Fitting a nanobody to a coral snake L1 protein

The target is an L1 transposable element RRM domain-containing protein from the coral snake Micrurus lemniscatus lemniscatus, possibly just one domain of it. The site spans helices and neighbouring loops, mixing hydrophobic side chains with charged, mostly acidic ones.

Target: MEDSLVYLEMDKAATYLRFQNIVESKEEDLEHVMAEILVEVLERDKDEILKELDEVYRVSTNYARRYKCPREVYIRFARRKVRDIIYKILRDETIKYKDKEITVLK

Starting nanobody, the binder: QVQLQESGGGLVEAGGSLRLSCLGSGLPISDYRMGWFRQAPGKEREFVASIFRAGLLTNYADSVKGRFTISRDNAKNTVYLQMSSLKPEDTAVYYCAGSRIGEPAVWGQGTQVTVSS

Predicted starting complex, target first:
């Protein structure tokens, strides 16, 4: 793990990723939805992935309201290293989830 | 190690449809990210589509988006490529491949698809 405790404390945004176009469903369990997606990306067990998800929630944006698309999903990861690996895997691929192209942002 | 065998190739008119199958044997494909690649004569092999282990995530080359659909049935140990709105440019040998992180890819023998104008 690249540990700069000062760096981590100064840049807490570095433990987040934002996901666009994650299809919303009625009564969704968002943490488990995102865990299932990340299990596919990391090829690891769901229980291991769930331990890395500190917070998972949706945020409304003006864009999502205007264009009637799914609200963004924010994930705060327990470890920056895991967040960085996920970003690197997903940034260069055009990935579809339930027939929609999803986007991962820092 | 898993063994892969493609089928379903053939001759089809432009605008037509074709479904390719890739049957795994020896090991379950459920542990593998699966994909389709194609190679036209004199050209490099190019990516067509991939599907992650549970089928929740997919990826497509720009040249086939909206026309091709990759799917998998892990219970039948099979991956499919549904091709529609075929063009002469889609003519190639289509290869099935499987991969896991940290391991080299496994390849099938290929199936010929020919799209006539």
């Amino acid at each position: 793990m690249e540990d700069s405790l000062v760096y981590l404390e100064m840049d807490k945004a570095a433990t987040y990723l934002r996901f666009q176009n994650i299809v919303e469903s009625k009564e969704e369990d968002l943490e488990h939805v995102m865990a299932e997606i990340l299990v596919e990306v990391l090829e690891r067990d769901k229980d291991e992935i769930l331990k890395e998800l500190d917070e998972v929630y949706r945020v409304s944006t003006n864009y999502a309201r205007r264009y009637k698309c799914p609200r963004e999903v924010y994930i705060r990861f327990a470890r920056r290293k895991v967040r960085d690996i996920i970003y690197k895997i997903l940034r260069d691929e055009t990935i579809k989830y339930k027939d929609k192209e999803i986007t991962v942002l820092k | 190690q898993v063994q892969l065998q493609e089928s379903g190739g053939g001759l089809v008119e432009a605008g037509g449809s074709l479904r390719l199958s890739c049957l795994g044997s020896g090991l379950p494909i459920s542990d593998y990210r699966m994909g389709w690649f194609r190679q036209a004569p004199g050209k490099e092999r190019e990516f067509v589509a991939s599907i992650f282990r549970a089928g929740l995530l997919t990826n497509y080359a720009d040249s086939v988006k909206g026309r091709f659909t990759i799917s998998r049935d892990n219970a039948k140990n099979t991956v499919y490529l549904q091709m529609s709105s075929l063009k002469p440019e889609d003519t190639a040998v289509y290869y099935c491949a499987g991969s896991r992180i940290g391991e080299p890819a496994v390849w099938g023998q290929g199936t010929q698809v020919t799209v006539s104008s």

All structures and outcomes here are computed, with each change judged by how a model rates the predicted interface. Numbering is sequential along each chain rather than by an antibody scheme. Each design is compared with the parent, the best design up to that point.

At the outset, the binder's CDR2 lies between the target's helix around Glu40 and its loop around Ile95. Binder Arg33 in CDR1 forms a salt bridge with target Glu93, and CDR3 reaches the end of the helix.

The first change is I101L, in CDR3. Binder Ile101 packs against target Leu42 and Glu43, and its backbone hydrogen-bonds to Glu43. Swapped into the parent, I101L is predicted to impair binding severely, and the model cannot place the nanobody reliably. Leucine only moves a branch point, so the starting interface may be too marginal to absorb small differences in shape.

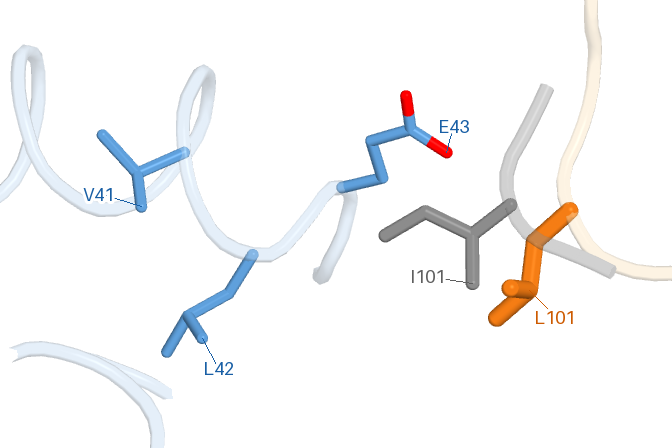
I101L beside target Val41, Leu42 and Glu43, with the old side chain gray, the new one orange and target residues blue. Dashes in these pictures mark polar contacts in a single prediction; the text counts only contacts that most of the models share.

Next, I101L is paired with R53M in CDR2, where binder Arg53 hydrogen-bonds to the backbone of target Val39 and leans on Glu43. The pair versus the parent: much weaker in the prediction, with no dependable pose. Since I101L does this alone, we learn little about methionine.

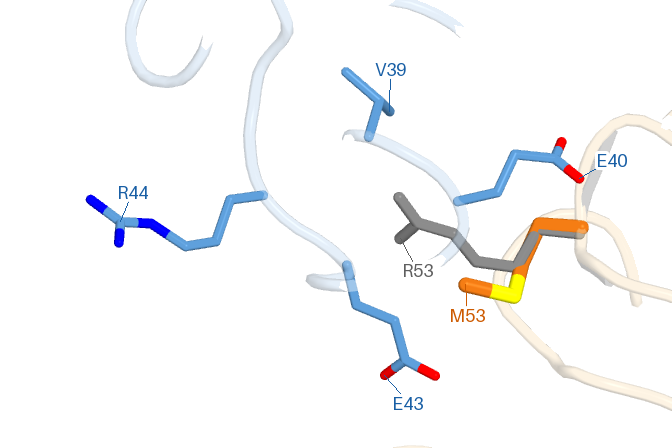
R53M overlaid on the parent's pose, near target Val39, Glu40 and Glu43.

Another design combines I101L with T58Y and N59S. Binder Thr58 makes a backbone-to-backbone hydrogen bond with target Lys96, and binder Asn59 rests on target Thr94 and Ile95. With these changes, the nanobody likely ranks above the parent in predicted binding, and it becomes the new parent.

Tyr58 keeps the backbone bond, packs on target Lys96 and hydrogen-bonds to both the side chain and backbone of target Asp99, while binder Tyr60 leaves Lys96. Ser59 bonds to the backbone of target Thr94, and Leu101 keeps isoleucine's contacts. Tyrosine suits this loop, offering a ring for lysine's long carbon chain and a hydroxyl for aspartate. The two CDR2 changes probably steady the interface enough to accommodate leucine, though their shares cannot be separated.

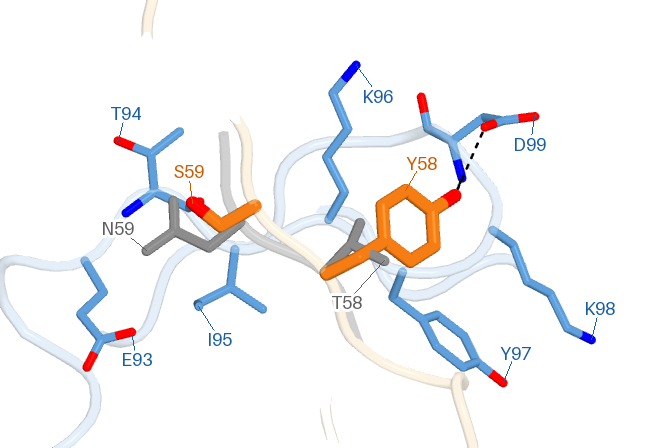
T58Y and N59S along the target loop from Glu93 to Asp99.

D31N and R53I follow. Binder Asp31, in CDR1, has no lasting contact with the target, while binder Arg53 meets target Val39 and Glu43. Carrying both changes, the nanobody is improved in predicted binding and takes over as parent. Asn31 also makes no lasting contact, but Ile53 packs on target Val39 and Glu40 and bonds to Glu40 through its backbone. Binder Ala54 now packs on that glutamate, and the backbone of binder Gly55 bonds to it. Isoleucine plausibly seats the turn more snugly on the helix, although removing a negative charge near an acidic target could also help.

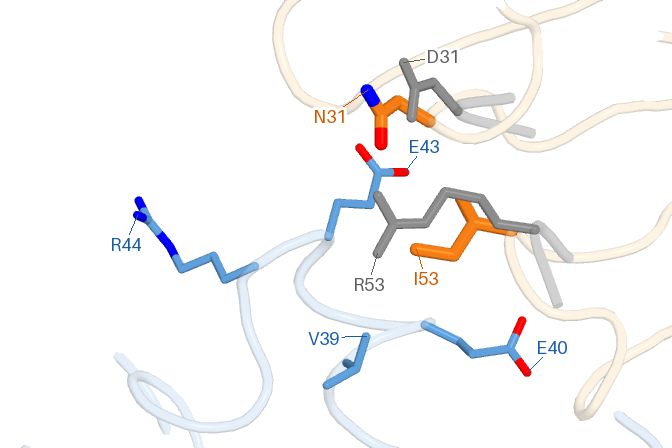
R53I and D31N, with target Val39, Glu40, Glu43 and Arg44.

The next design has F52Y, I53R and L101R. Binder Phe52 packs between target Glu40 and Ile95, and Ile53 sits on target Val39 and Glu40. Binder Leu101 by now touches target Ile89 as well as Leu42 and Glu43. Together, the changes are predicted to impair binding greatly. Tyr52 adds a hydrogen bond to target Glu93 and Arg53 resumes its old contacts, but Arg101 keeps only the backbone bond to target Glu43. Binder Ala54 loses its packing on target Glu40, and Leu57 its backbone bond there. The new polar contacts seem a poor trade for close packing.

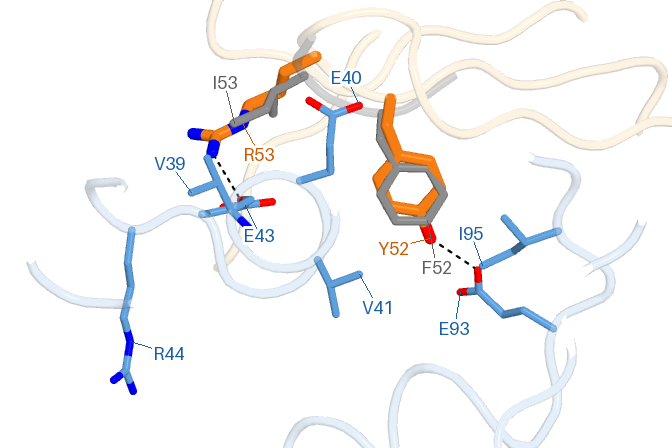
F52Y and I53R among target Val39, Glu40, Glu43, Glu93 and Ile95.

Y58L and L101E alter binder Tyr58, which holds target Lys96 and Asp99, and Leu101, which covers target Leu42, Glu43 and Ile89. This design versus the parent: far weaker, as modelled. Leu58 retains only the backbone bond to target Lys96, and Glu101 gives up the packing while setting a negative charge beside target Glu43. Binder Ile53 also slips off target Val39, and Leu57 loses its bond to Glu40. Lost contacts and charge repulsion probably both count.

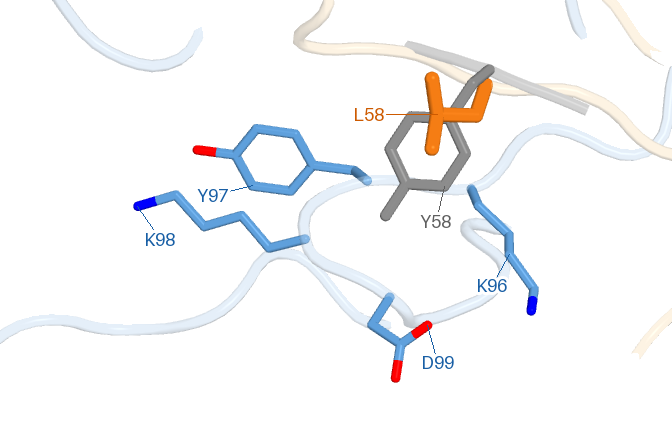
Y58L beside target Lys96, Tyr97, Lys98 and Asp99.

F52L and I53V shrink two neighbours in the binder: Phe52, on target Glu40 and Ile95, and Ile53, on target Val39 and Glu40. With both, the nanobody likely falls far below the parent in predicted binding. Its placement is uncertain, but the smaller side chains may leave gaps against the helix.

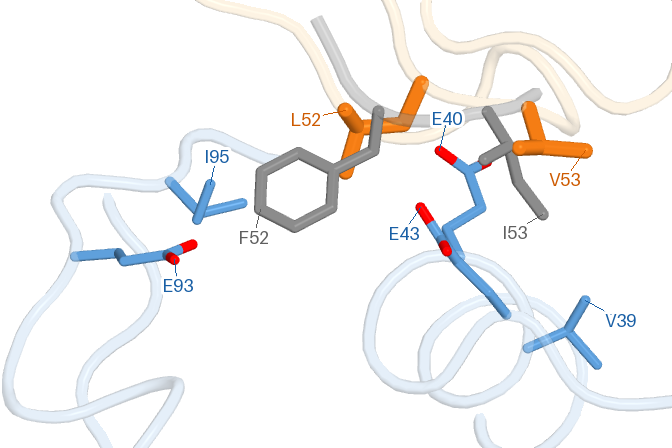
F52L and I53V with target Val39, Glu40, Glu43, Glu93 and Ile95.

A54G removes the methyl group of binder Ala54, a residue that packs on target Glu40 and bonds to it through the backbone. Carrying this change, the nanobody has better predicted binding and becomes the parent. Gly54 keeps the bond, while binder Ile53 trades its own backbone bond to Glu40 for packing on target Glu43. Glycine allows backbone angles that alanine disfavors, which may let the turn settle more comfortably around the glutamate.

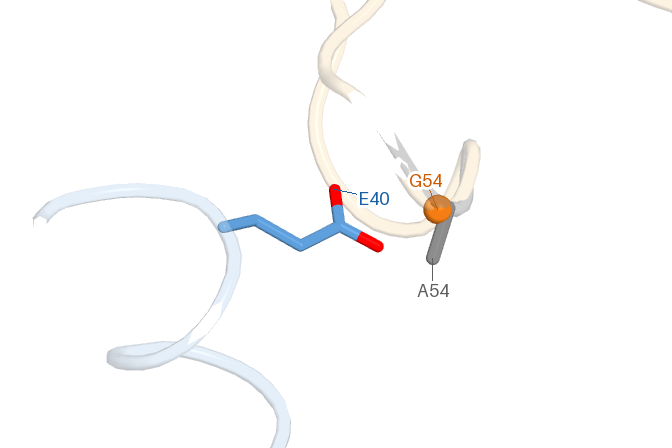
A54G next to target Glu40.

Then come I53V, G55Q and S59I. Binder Ile53 lies on target Val39, Glu40 and Glu43, Gly55 bonds to target Glu40, and Ser59 bonds to the backbone of target Thr94. In the parent, the trio is expected to weaken binding sharply, and no reliable pose emerges. Valine offers less surface, glutamine may strain the turn, and isoleucine lacks serine's hydroxyl. Any of these could be responsible.

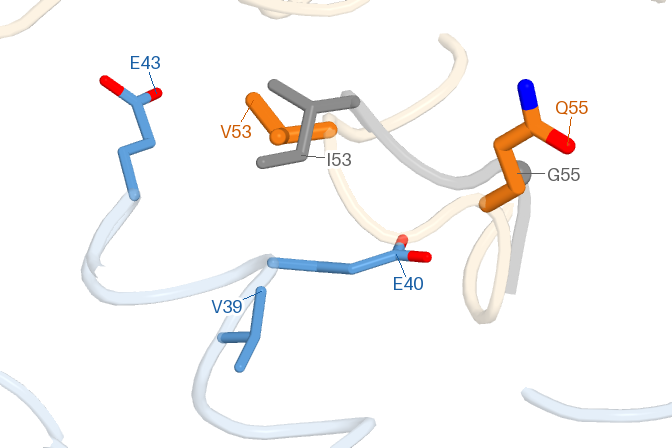
I53V and G55Q overlaid on the parent's pose, near target Val39, Glu40 and Glu43.

G54H, L57I and L101H touch both CDR2 and CDR3. The backbones of binder Gly54 and Leu57 bond to target Glu40, and Leu57 also nestles among target Ile37, Glu40, Ile95 and Tyr97. Binder Leu101 covers the patch around target Leu42. Against the parent, predicted binding is much weaker, and the model settles on no clear arrangement. Histidine may crowd the turn or be too polar for the patch, and isoleucine's early branch may fit leucine's niche poorly.

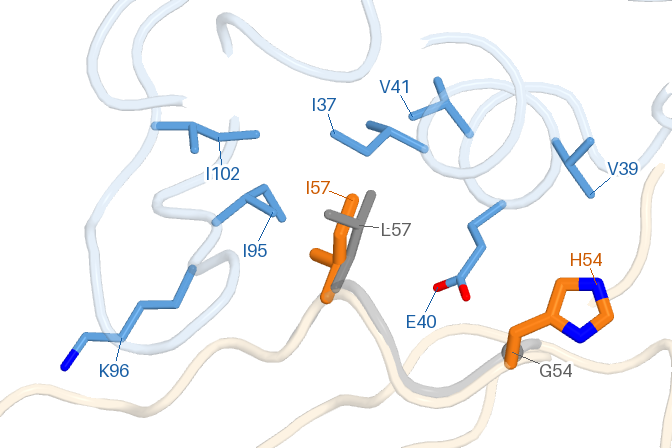
L57I and G54H overlaid on the parent's pose, with target Ile37, Glu40, Val41 and Ile95.

F52Y, I53R and Y58T replace binder Phe52 and Ile53, both on the target helix, and Tyr58, on target Lys96 and Asp99. With these, the nanobody likely sits far below the parent in predicted binding.

Tyr52 adds contacts with target Val41 and Glu93, and Arg53 bonds to the backbones of target Val39 and Arg44, but Thr58 keeps only its backbone bond to target Lys96. In the framework, binder Tyr60 returns to Lys96 and binder Lys65 pairs with target Glu101. Meanwhile binder Leu101 lifts off target Leu42 and Ile89. The nanobody appears to shift, and its new contacts apparently do not repay the lost ones.

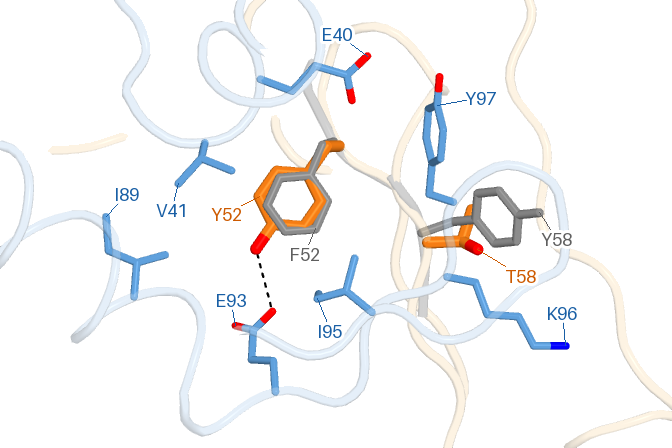
F52Y and Y58T with target Glu40, Val41, Glu93, Ile95 and Lys96.

Another design carries F52L, L56Y and S99A. Binder Phe52 spans target Glu40 and Ile95, and Ser99 in CDR3 only grazes target Glu43. Binder Leu56 packs on target Glu36, Glu40 and Tyr97, with a backbone bond to Glu40. Carrying all three, the nanobody is heavily impaired in predicted binding and has no trustworthy pose. Too little bulk at 52 or too much at 56 could explain it, though S99A is not cleared.

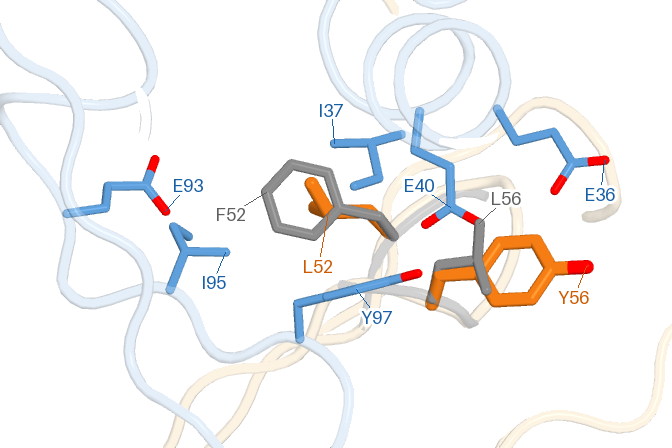
L56Y and F52L overlaid on the parent's pose, near target Glu36, Glu40, Ile95 and Tyr97.

F52K puts a lysine in place of the binder ring that rests on target Glu40 and Ile95, not far from Glu93. On its own, the change is predicted to damage binding badly, leaving the pose unresolved. Despite the nearby acids, a flexible, charged chain is probably no substitute for a flat hydrophobic surface against Ile95.

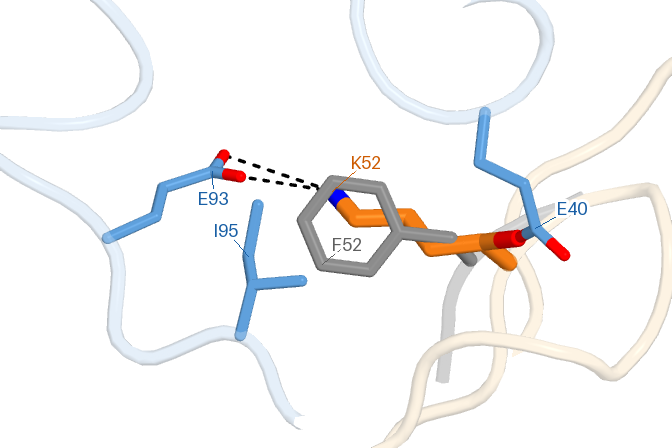
F52K with target Glu40, Glu93 and Ile95.

G54A, G55E and L57N all alter binder residues whose backbones bond to target Glu40, and Leu57 also packs on target Ile37, Ile95 and Tyr97. This set versus the parent: far weaker in the model, with no firm placement. Alanine at 54 already ranks below glycine. Beyond that, Glu55 may repel target Glu40, and polar Asn57 is an unlikely match for a greasy niche.

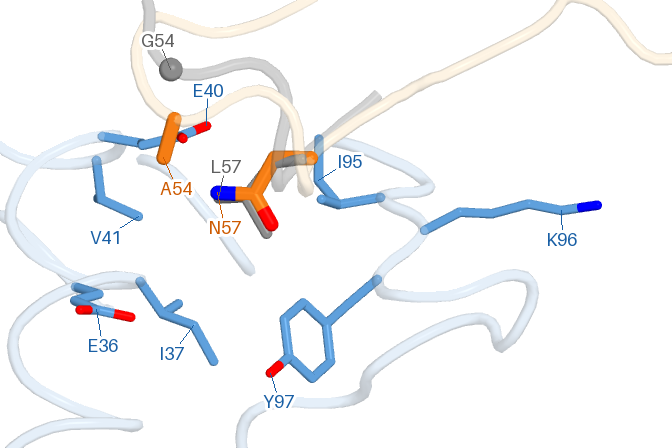
L57N and G54A overlaid on the parent's pose, with target Ile37, Glu40, Ile95 and Tyr97.

G55K and L101M change binder Gly55, bonded to target Glu40, and Leu101, packed on target Leu42, Glu43 and Ile89. With the pair, the nanobody is expected to rank well below the parent as a binder, and its position is unclear. The turn may need glycine more than a complementary charge, or flexible methionine may fill the patch less well.

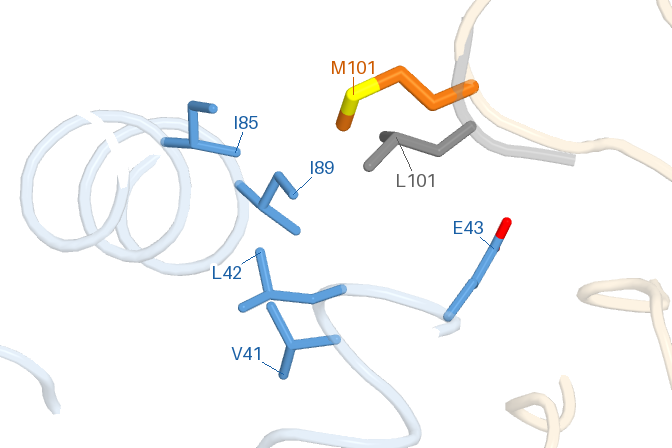
L101M overlaid on the parent's pose, near target Leu42, Glu43, Ile85 and Ile89.

R100F changes a CDR3 residue, binder Arg100, that just brushes target Glu43. Carrying it, the nanobody is greatly impaired in predicted binding. Phe100 touches Glu43 just as lightly, so the contacts do not explain the drop. Arginine may offer longer-range attraction to the acidic surface or help shape CDR3.

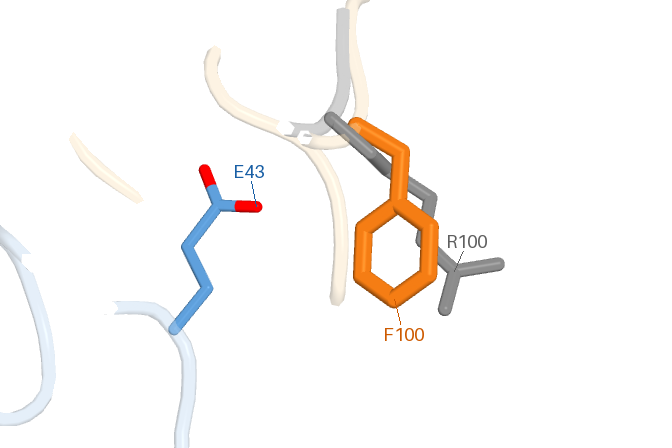
R100F beside target Glu43.

L56F and Y58W enlarge binder Leu56, on target Glu36, Glu40 and Tyr97, and Tyr58, on target Lys96 and Asp99. Swapped into the parent, they are predicted to reduce binding steeply, and the model finds no convincing pose. Either larger side chain might crowd the interface, and tryptophan lacks the hydroxyl that suits Asp99.

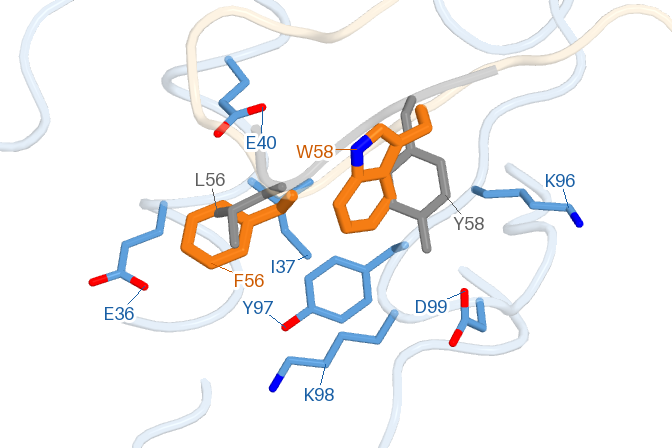
L56F and Y58W overlaid on the parent's pose, with target Glu36, Glu40, Lys96, Tyr97 and Asp99.

R33K and G55S alter binder Arg33, salt-bridged to target Glu93, and Gly55, bonded to target Glu40. The pair versus the parent: much weaker in predicted binding, with the pose in doubt. Lysine keeps the charge but not arginine's reach or geometry, and even serine may restrict the turn. Neither is tested alone.

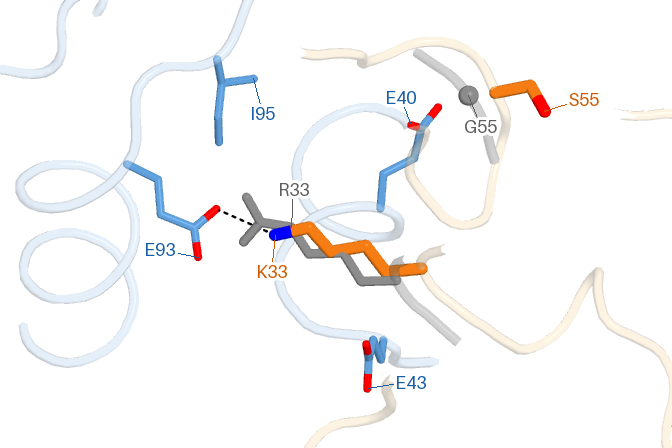
R33K and G55S with target Glu40, Glu43, Glu93 and Ile95.

The best design overall is the one that emerges from A54G, carrying D31N, R53I, A54G, T58Y, N59S and I101L. Its modelled interface is confident, and its predicted binding is far better than the start's.

Final nanobody: QVQLQESGGGLVEAGGSLRLSCLGSGLPISNYRMGWFRQAPGKEREFVASIFIGGLLYSYADSVKGRFTISRDNAKNTVYLQMSSLKPEDTAVYYCAGSRLGEPAVWGQGTQVTVSS

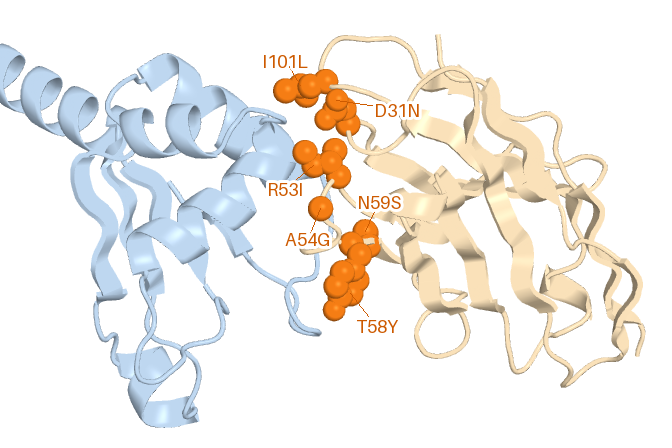
The whole final complex, with the target pale blue, the binder pale orange and side chains that differ from the start as orange spheres.

For this target, the predictions favor a CDR2 that wraps Glu40 in backbone hydrogen bonds from binder positions 54 to 57, with glycine at 54 and 55. Hydrophobic binder side chains surround it: Phe52 against target Ile95, Ile53 against Val39 and Glu43, Leu56 against Glu36 and Tyr97, and Leu57 among Ile37, Ile95 and Tyr97. Along the target loop, they favor binder Tyr58 for Lys96 and Asp99, Ser59 for the Thr94 backbone, and Arg33 for Glu93. In CDR3, they favor keeping Arg100, with Leu101 covering target Leu42 and Ile89, though leucine is tolerated only alongside the CDR2 changes.

The predictions argue against charges at binder positions 52 and 101, side chains on the turn's glycines, and resizing the residues that already pack closely. Many of these warnings come from combined changes, so they are firmest for F52K and R100F, each tested alone. Acidic as the site is, the modelled gains go with close packing and well-placed hydrogen bonds rather than added positive side chains.